The binder covers a face of Immunity protein 7 of a polymorphic toxin system that is built from β-strands and their adjoining loops. Aromatic and aliphatic side chains share this surface with charged ones, and the 93-residue minibinder meets it mainly through helices 1, 3 and 4.

Target sequence: MYEFHGWFGIAESPEEADTGTLEEGVTELRAAIDRIDWATGEATLKIHNGEYFVRTDGLVNRRRDEAEELDALIHFIAHRFPGSWGLLYERSADMDHPPGPGAFRVRVMARGQIQDRLDPFLSPVRPVIED

Starting binder: HHHHPITPEDQDMLWELMAEIMMRFLQEEGPPQSLEEMLEMVEEMVEEARRDHGLSEDQMEFFFMLAFMTMEHHFGFGDVIEEFEELKRKLFH

Predicted starting complex, target first:
């Protein structure tokens, strides 16, 4: 089981002013999103008050392609739009990274970088049967 | 006047501060039961952080983003991008 929830504000530069290539980048972003075909997940590009946002949510049973595609998408966003910001919460039964299986990892996008953090409310969604 | 970028150390401090304040609010008031209650709690968290912790404006905006998005992810009130932008304008303009 892989579960993810996140959204990101799109900004071409860490400064507030655009450098004039935002719409070209958004065209590339829309194409990247359109290539994604998740069975029980979604990624959408939204426009609100002249600003662009990417929303993503999913809950899949055994597929790992979604995790790799999502990772590629968020790294594309961070690289192409260095002013972008956001959070991605994700967890997996098969996670081999901290915090481990069943707990949420938080990925923080800021300043063209993605940093991993622990969810401050680290509680298993389901109990682990030790026996 | 200059924009002071949020450093990695600022991000660490702001993350820990957001988590500490949010846990206390949830212990004292319980989880929000509506979008309106969530928005009020985020506003109160921002007001406390601004009052008590000597943060720059850039640090306060980052704190707001962390608090809002963490609340939204944990309590799930749907698509709240419009409410995010409206609250941001209220608190920072």
């Amino acid at each position: 089981m892989y579960e993810f929830h996140g959204w990101f504000g799109i900004a071409e530069s860490p400064e507030e002013a655009d450098t004039g290539t935002l719409e070209e980048g958004v065209t590339e972003l829309r194409a990247a999103i359109d290539r994604i075909d998740w069975a029980t997940g979604e990624a959408t590009l939204k426009i609100h008050n002249g600003e662009y946002f990417v929303r993503t949510d999913g809950l899949v049973n055994r597929r790992r392609d979604e995790a790799e595609e999502l990772d590629a998408l968020i790294h594309f966003i961070a690289h192409r739009f260095p002013g972008s910001w956001g959070l991605l919460y994700e967890r997996s039964a098969d996670m081999d990274h901290p915090p481990g299986p069943g707990a949420f990892r938080v990925r923080v996008m800021a300043r063209g970088q993605i940093q991993d953090r622990l969810d401050p409310f680290l509680s298993p969604v389901r109990p682990v049967i030790e026996d | 006047h200059h924009h002071h970028p949020i450093t990695p150390e600022d991000q660490d401090m702001l993350w820990e501060l957001m988590a500490e304040i949010m846990m206390r609010f949830l212990q004292e008031e319980g989880p929000p039961q509506s979008l309106e209650e969530m928005l009020e709690m985020v506003e109160e968290m921002v007001e406390e952080a601004r009052r008590d912790h000597g943060l720059s404006e850039d640090q306060m905006e980052f704190f707001f983003m962390l608090a809002f998005m963490t609340m939204e992810h944990h309590f799930g009130f749907g698509d709240v991008i419009e409410e995010f932008e409206e609250l941001k304008r209220k608190l920072f303009h």

All structures and substitution effects here are computed predictions, not measurements. Each mutant is made from, and compared with, the current lead, which is initially the starting binder. Substitutions are always in the binder.

## Mutant 1: A19F

A19F, in helix 1, is predicted to destabilize the complex. The alanine rests against target P120, whereas the mutant cannot be placed reliably on the target. There may be too little room for a ring here.

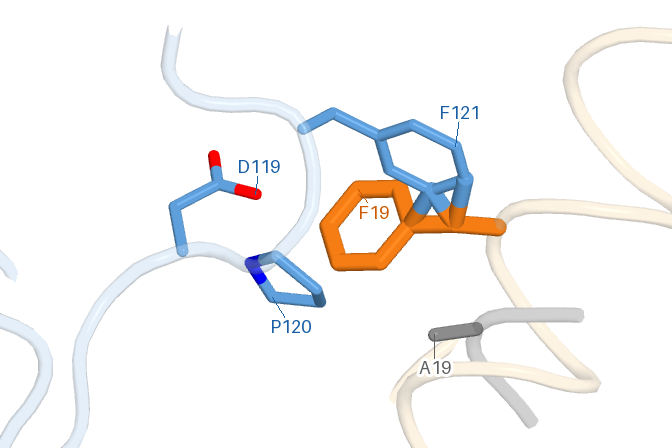
A19F near target D119, P120 and F121, with the old side chain gray, the new one orange and target residues blue. These views use one predicted model apiece and draw its polar contacts as dashes; only those that persist from model to model count as bonds in the text.

## Mutant 2: M69I

With M69I, in helix 3, predicted affinity falls. Methionine lies across target W7, W85, G86 and L87, and isoleucine keeps all but G86. A shorter, branched chain probably cannot reach the space over this glycine.

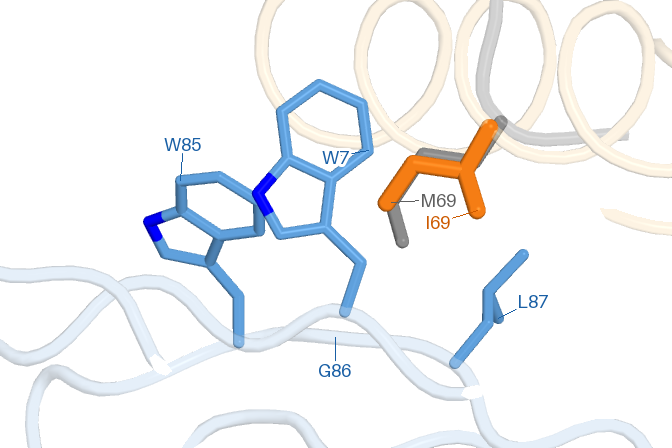
M69I with target W7, W85, G86 and L87.

## Mutant 3: P8L

P8L, in helix 1, leaves predicted affinity about the same. Proline only grazes target Q115 and R117. Leucine makes fuller contact with Q115 to no evident benefit, and is not kept.

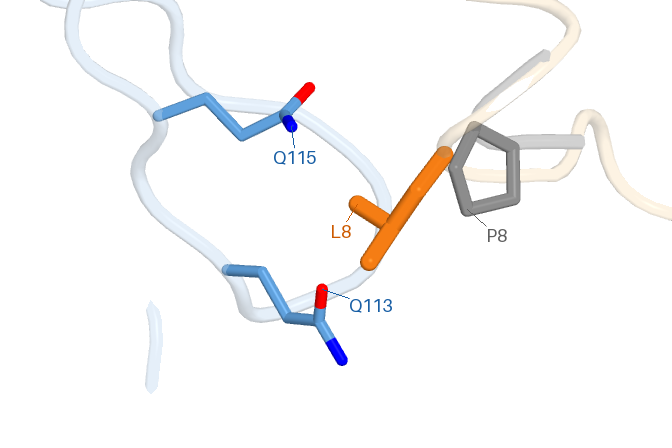
P8L beside target Q113 and Q115.

## Mutant 4: M69A and E85Y

Together, M69A in helix 3 and E85Y in helix 4 lower predicted affinity. In the current lead, M69 covers the patch around target W7 and W85, and E85 touches target H48 and F53. The mutant's placement is too uncertain to read new contacts, and neither substitution can be blamed alone.

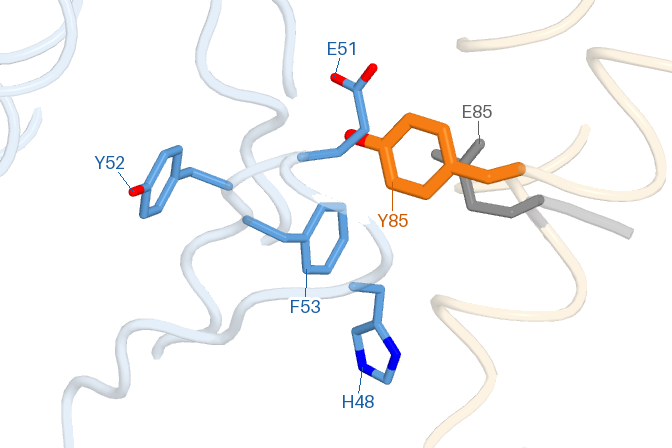
E85Y with target H48, E51, Y52 and F53.

## Mutant 5: D12E

Predicted stability is essentially unchanged by D12E in helix 1. Aspartate forms a salt bridge with target R117, while the longer glutamate simply leans on that arginine. This particular ion pair may be dispensable, but the current lead keeps D12.

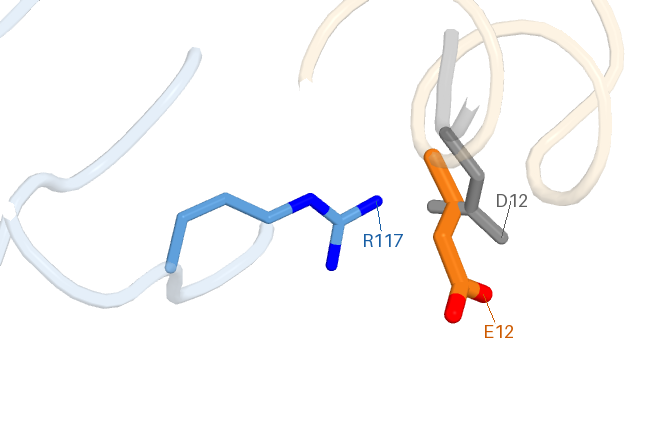
D12E next to target R117.

## Mutant 6: W15K

W15K, in helix 1, is predicted to destabilize the complex severely. Tryptophan sits among target L87, V106, R117 and P120, and with lysine no dependable binding arrangement emerges. Losing a broad nonpolar ring, and bringing positive charge toward an arginine, are plausible causes.

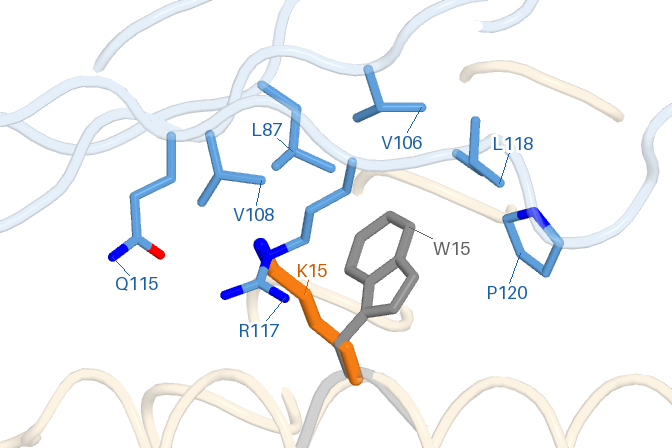
W15K laid onto the earlier design's pose, with target residues including L87, V106, R117 and P120.

## Mutant 7: Q11H

Predicted affinity falls with Q11H in helix 1. Glutamine brushes target A110, Q115 and R117, whereas histidine contacts target V108 and hydrogen-bonds to Q115. These added contacts do not explain the decline.

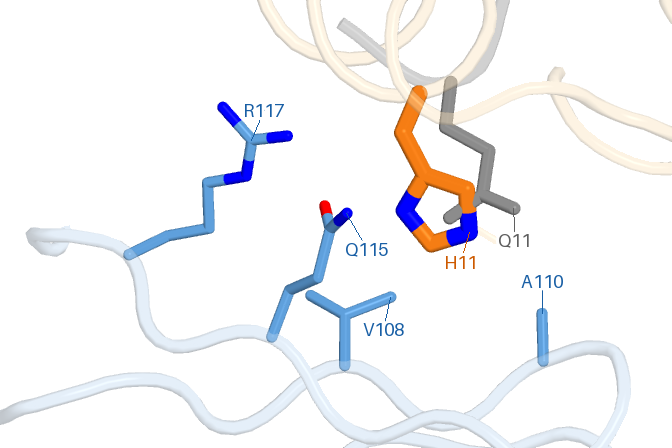
Q11H among target V108, A110, Q115 and R117.

## Mutant 8: P8E and H73F

Combining P8E in helix 1 with H73F in helix 3 is predicted to stabilize the complex, and both enter the current lead. Position 8 stays peripheral, now skimming target Q113 and Q115. F73 retains histidine's contacts with target H5 and Y89 and adds F104, although binder T70 loses its hydrogen bond to Y89. A nonpolar ring plausibly suits this aromatic cluster, but its effect is not separated from that of P8E.

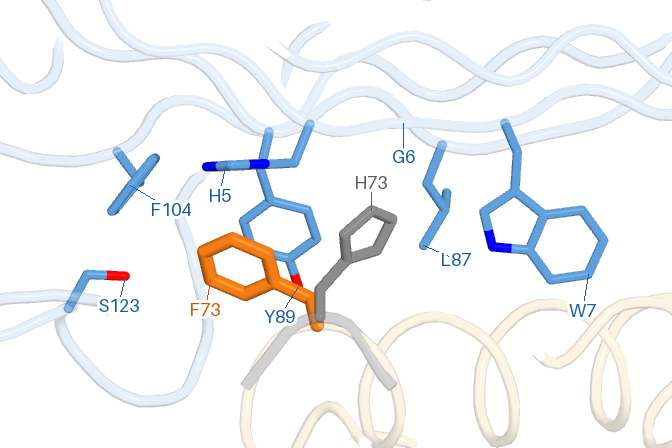
H73F with target residues including H5, Y89 and F104.

## Mutant 9: F62N

F62N, in helix 3, lowers predicted affinity. Phenylalanine covers target A110, while asparagine finds no lasting partner. Binder M65 also loses target L87, and a new hydrogen bond from binder E8 to target Q115 apparently cannot replace the nonpolar contact.

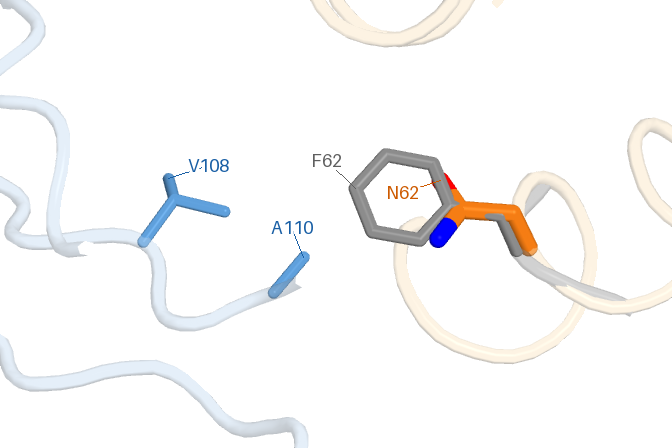
F62N near target V108 and A110.

## Mutant 10: E85H

The helix 4 substitution E85H is predicted to destabilize the complex. Glutamate touches target H48 and F53 and lies near the similarly charged target E51. Histidine hydrogen-bonds to E51 and keeps F53, but no longer contacts H48. Removing the charge repulsion seems insufficient by itself.

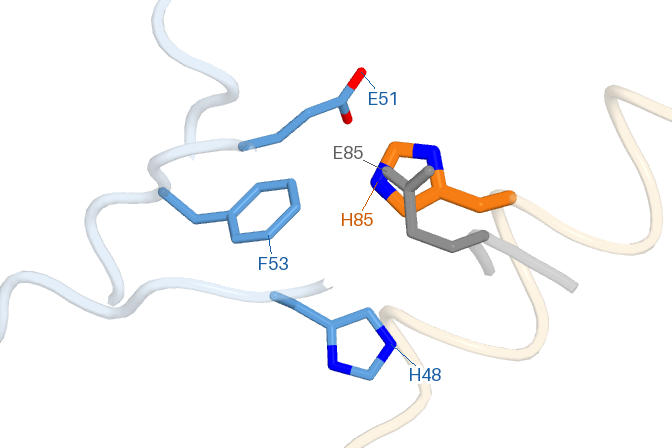
E85H with target H48, E51 and F53.

## Mutant 11: M65A

When helix 3 carries M65A, predicted affinity falls. Methionine spans target W85, G86 and L87, but alanine reaches only W85, probably leaving part of this hydrophobic patch uncovered.

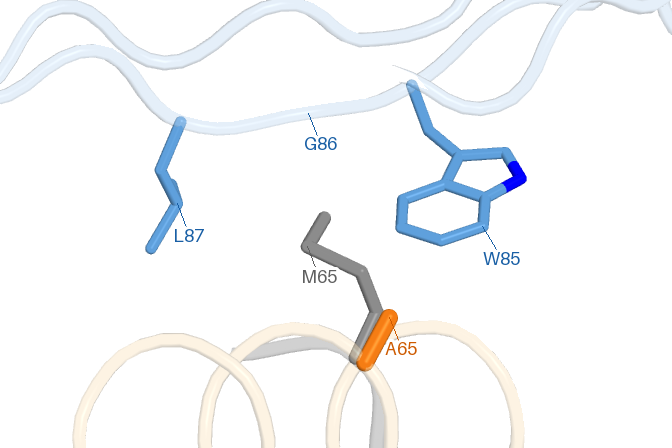
M65A opposite target W85, G86 and L87.

## Mutant 12: M69V

M69V, in helix 3, is predicted to destabilize the complex. Like isoleucine, valine keeps target W7, W85 and L87 but misses G86. Its neighbors change too: binder M65 loses G86 and L87, and binder F73 trades target F104 for G6 and W7. Both branched replacements suggest that the site favors methionine's length and flexibility.

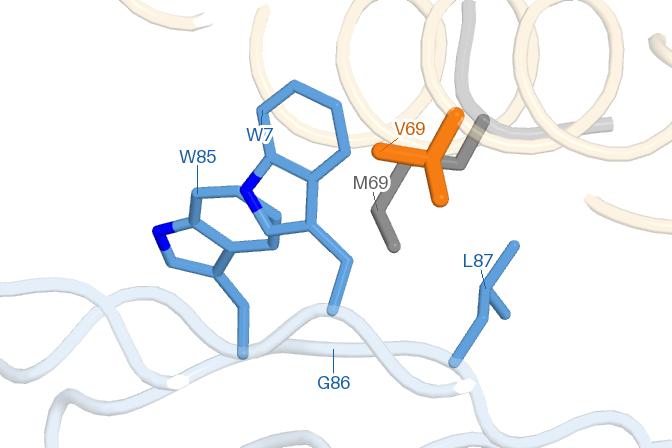
M69V with target W7, W85, G86 and L87.

## Mutant 13: Q11E

Predicted affinity rises with Q11E in helix 1, which joins the current lead. Glutamine's glancing contacts with target A110, R111, Q115 and R117 give way to a salt bridge with R111, and binder P5 gains contact with target E15. Glutamate is about the size of glutamine, so the likely benefit is its negative charge, which histidine could not supply.

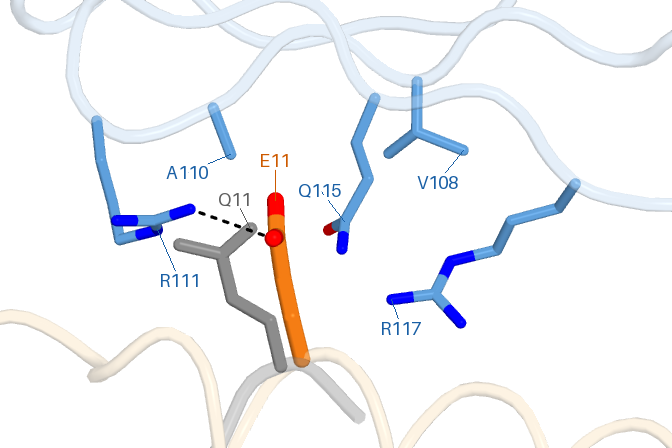
Q11E among target V108, A110, R111, Q115 and R117.

## Mutant 14: E8I

E8I, in helix 1, makes little difference to predicted stability. Isoleucine settles against target R111 and Q115, which glutamate only skims, and binder E11 adds contacts with target V108, Q115 and R117. As with leucine, closer contact at this edge seems to count for little, and E8 stays.

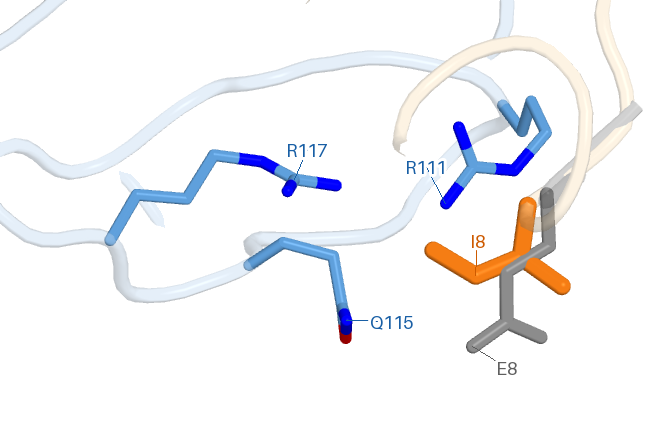
E8I beside target R111, Q115 and R117.

## Mutant 15: W15R

With W15R in helix 1, predicted affinity falls sharply. Tryptophan contacts target V106, V108, R117 and P120 in the current lead. Arginine keeps only R117, placing two positive charges together, and adds a hydrogen bond to the backbone of target L118. As with lysine, a cationic chain appears to be a poor replacement for the ring.

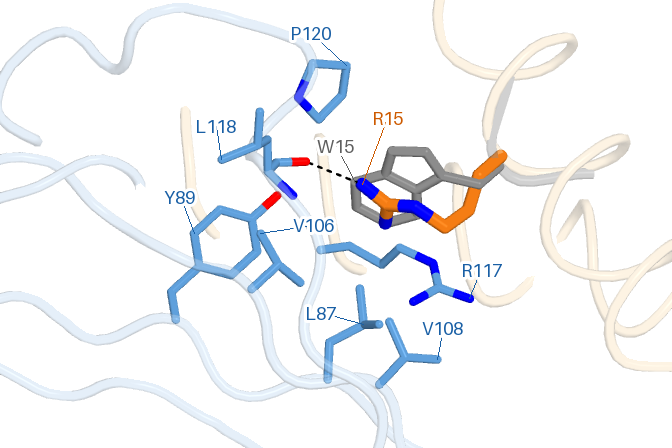
W15R with target residues including V106, V108, R117, L118 and P120.

## Mutant 16: E8P and F73H

Restoring two starting residues, through E8P in helix 1 and F73H in helix 3, is predicted to destabilize the complex. Proline meets target R111 more fully than glutamate does, while histidine keeps target Y89 and F104 but loses H5. The neutral single substitutions at position 8 point toward position 73 as the cause, without proving it.

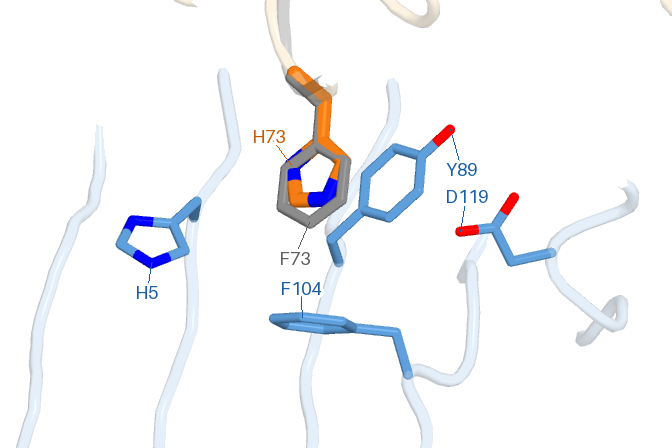
F73H with target H5, Y89, F104 and D119.

## Mutant 17: F73V and F84V

Predicted affinity falls when F73V in helix 3 accompanies F84V in helix 4. V73 still touches target H5, Y89 and F104, but V84 loses phenylalanine's hold on target W7 and W85. Binder M69 also loses target G86, while some contacts appear near the binder's N-terminus. Reduced aromatic surface may be responsible, though each substitution's share is unknown.

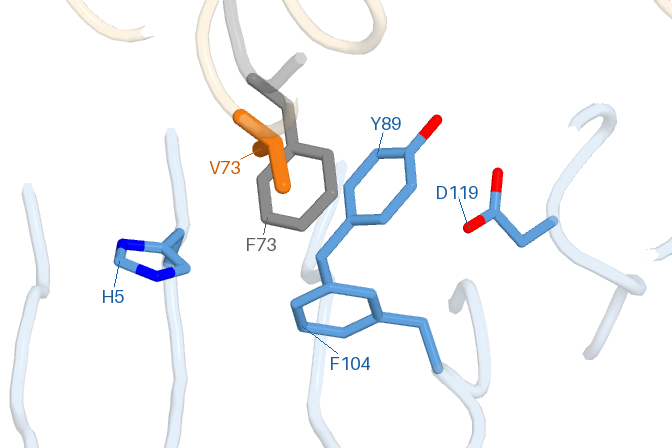
F73V with target H5, Y89, F104 and D119.

## Mutant 18: E85L

E85L, in helix 4, is predicted to stabilize the complex and is carried forward. Glutamate here touches target F53 and sits near target E51. Leucine removes that pairing of negative charges and contacts both F53 and target H48, and binder E82 gains a hydrogen bond to H48. Since histidine also removes the charge yet fares worse, leucine's nonpolar fit probably matters.

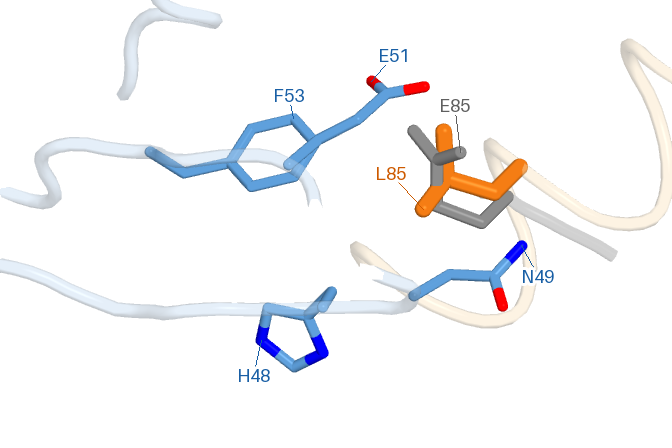
E85L with target H48, N49, E51 and F53.

## Mutant 19: F73S and I81Q

F73S in helix 3, paired with I81Q in helix 4, produces a large fall in predicted affinity. Serine keeps target Y89 but loses H5 and F104. Glutamine retains isoleucine's contacts with target W7, H48 and F53, though it puts a polar amide among those rings. Either change could be costly, and the pair is not kept.

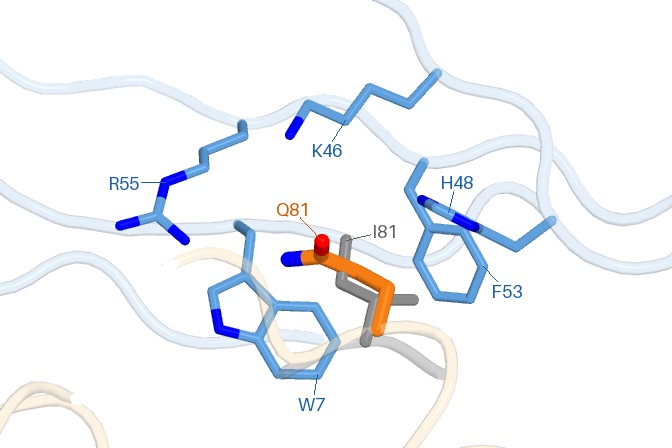
I81Q among target W7, K46, H48, F53 and R55.

## The resulting design

The best design overall is mutant 18, which carries P8E, Q11E, H73F and E85L. Its predicted binding is far better than that of the starting binder, and its interface is modelled with confidence.

Final binder: HHHHPITEEDEDMLWELMAEIMMRFLQEEGPPQSLEEMLEMVEEMVEEARRDHGLSEDQMEFFFMLAFMTMEFHFGFGDVIEEFLELKRKLFH

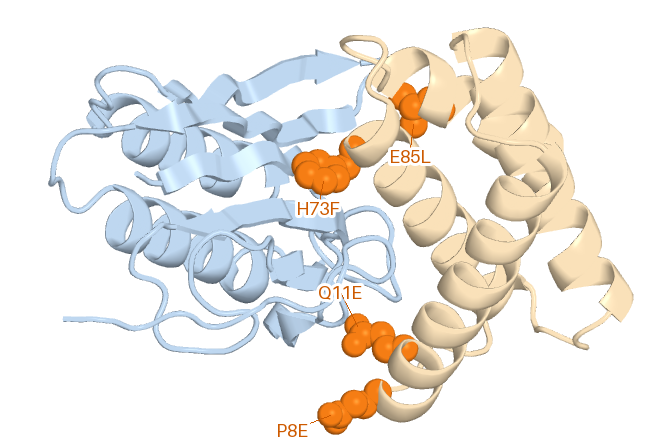
The whole final complex, with the target pale blue, the binder pale orange and side chains that differ from the start as orange spheres.

## What this target wants

The predictions favor broad nonpolar coverage of the target's strands. In helix 1, that means binder W15 against target V106, V108 and P120. In helix 3, it means F62 over target A110 and long, flexible methionines at 65 and 69 across target W85, G86 and L87. In helix 4, leucine at 85 suits target H48 and F53. Binder F73, I81 and F84 also appear suited to their aromatic neighbors, though that evidence comes only from paired substitutions.

Around this core, the predictions favor glutamate at binder position 11, facing target R111. Position 12 accepts either acidic residue, and position 8 tolerates varied side chains. Binder E72 and D79 form modelled salt bridges with target R55 and K46, respectively, but their importance is untested.

The changes to avoid, by these predictions, are positive charge at binder position 15, a bulky ring at 19, a small polar residue at 62, truncation at 65 and β-branching at 69. An extra hydrogen bond is not enough to justify a substitution, as histidine gains one at both 11 and 85 while predicted affinity falls.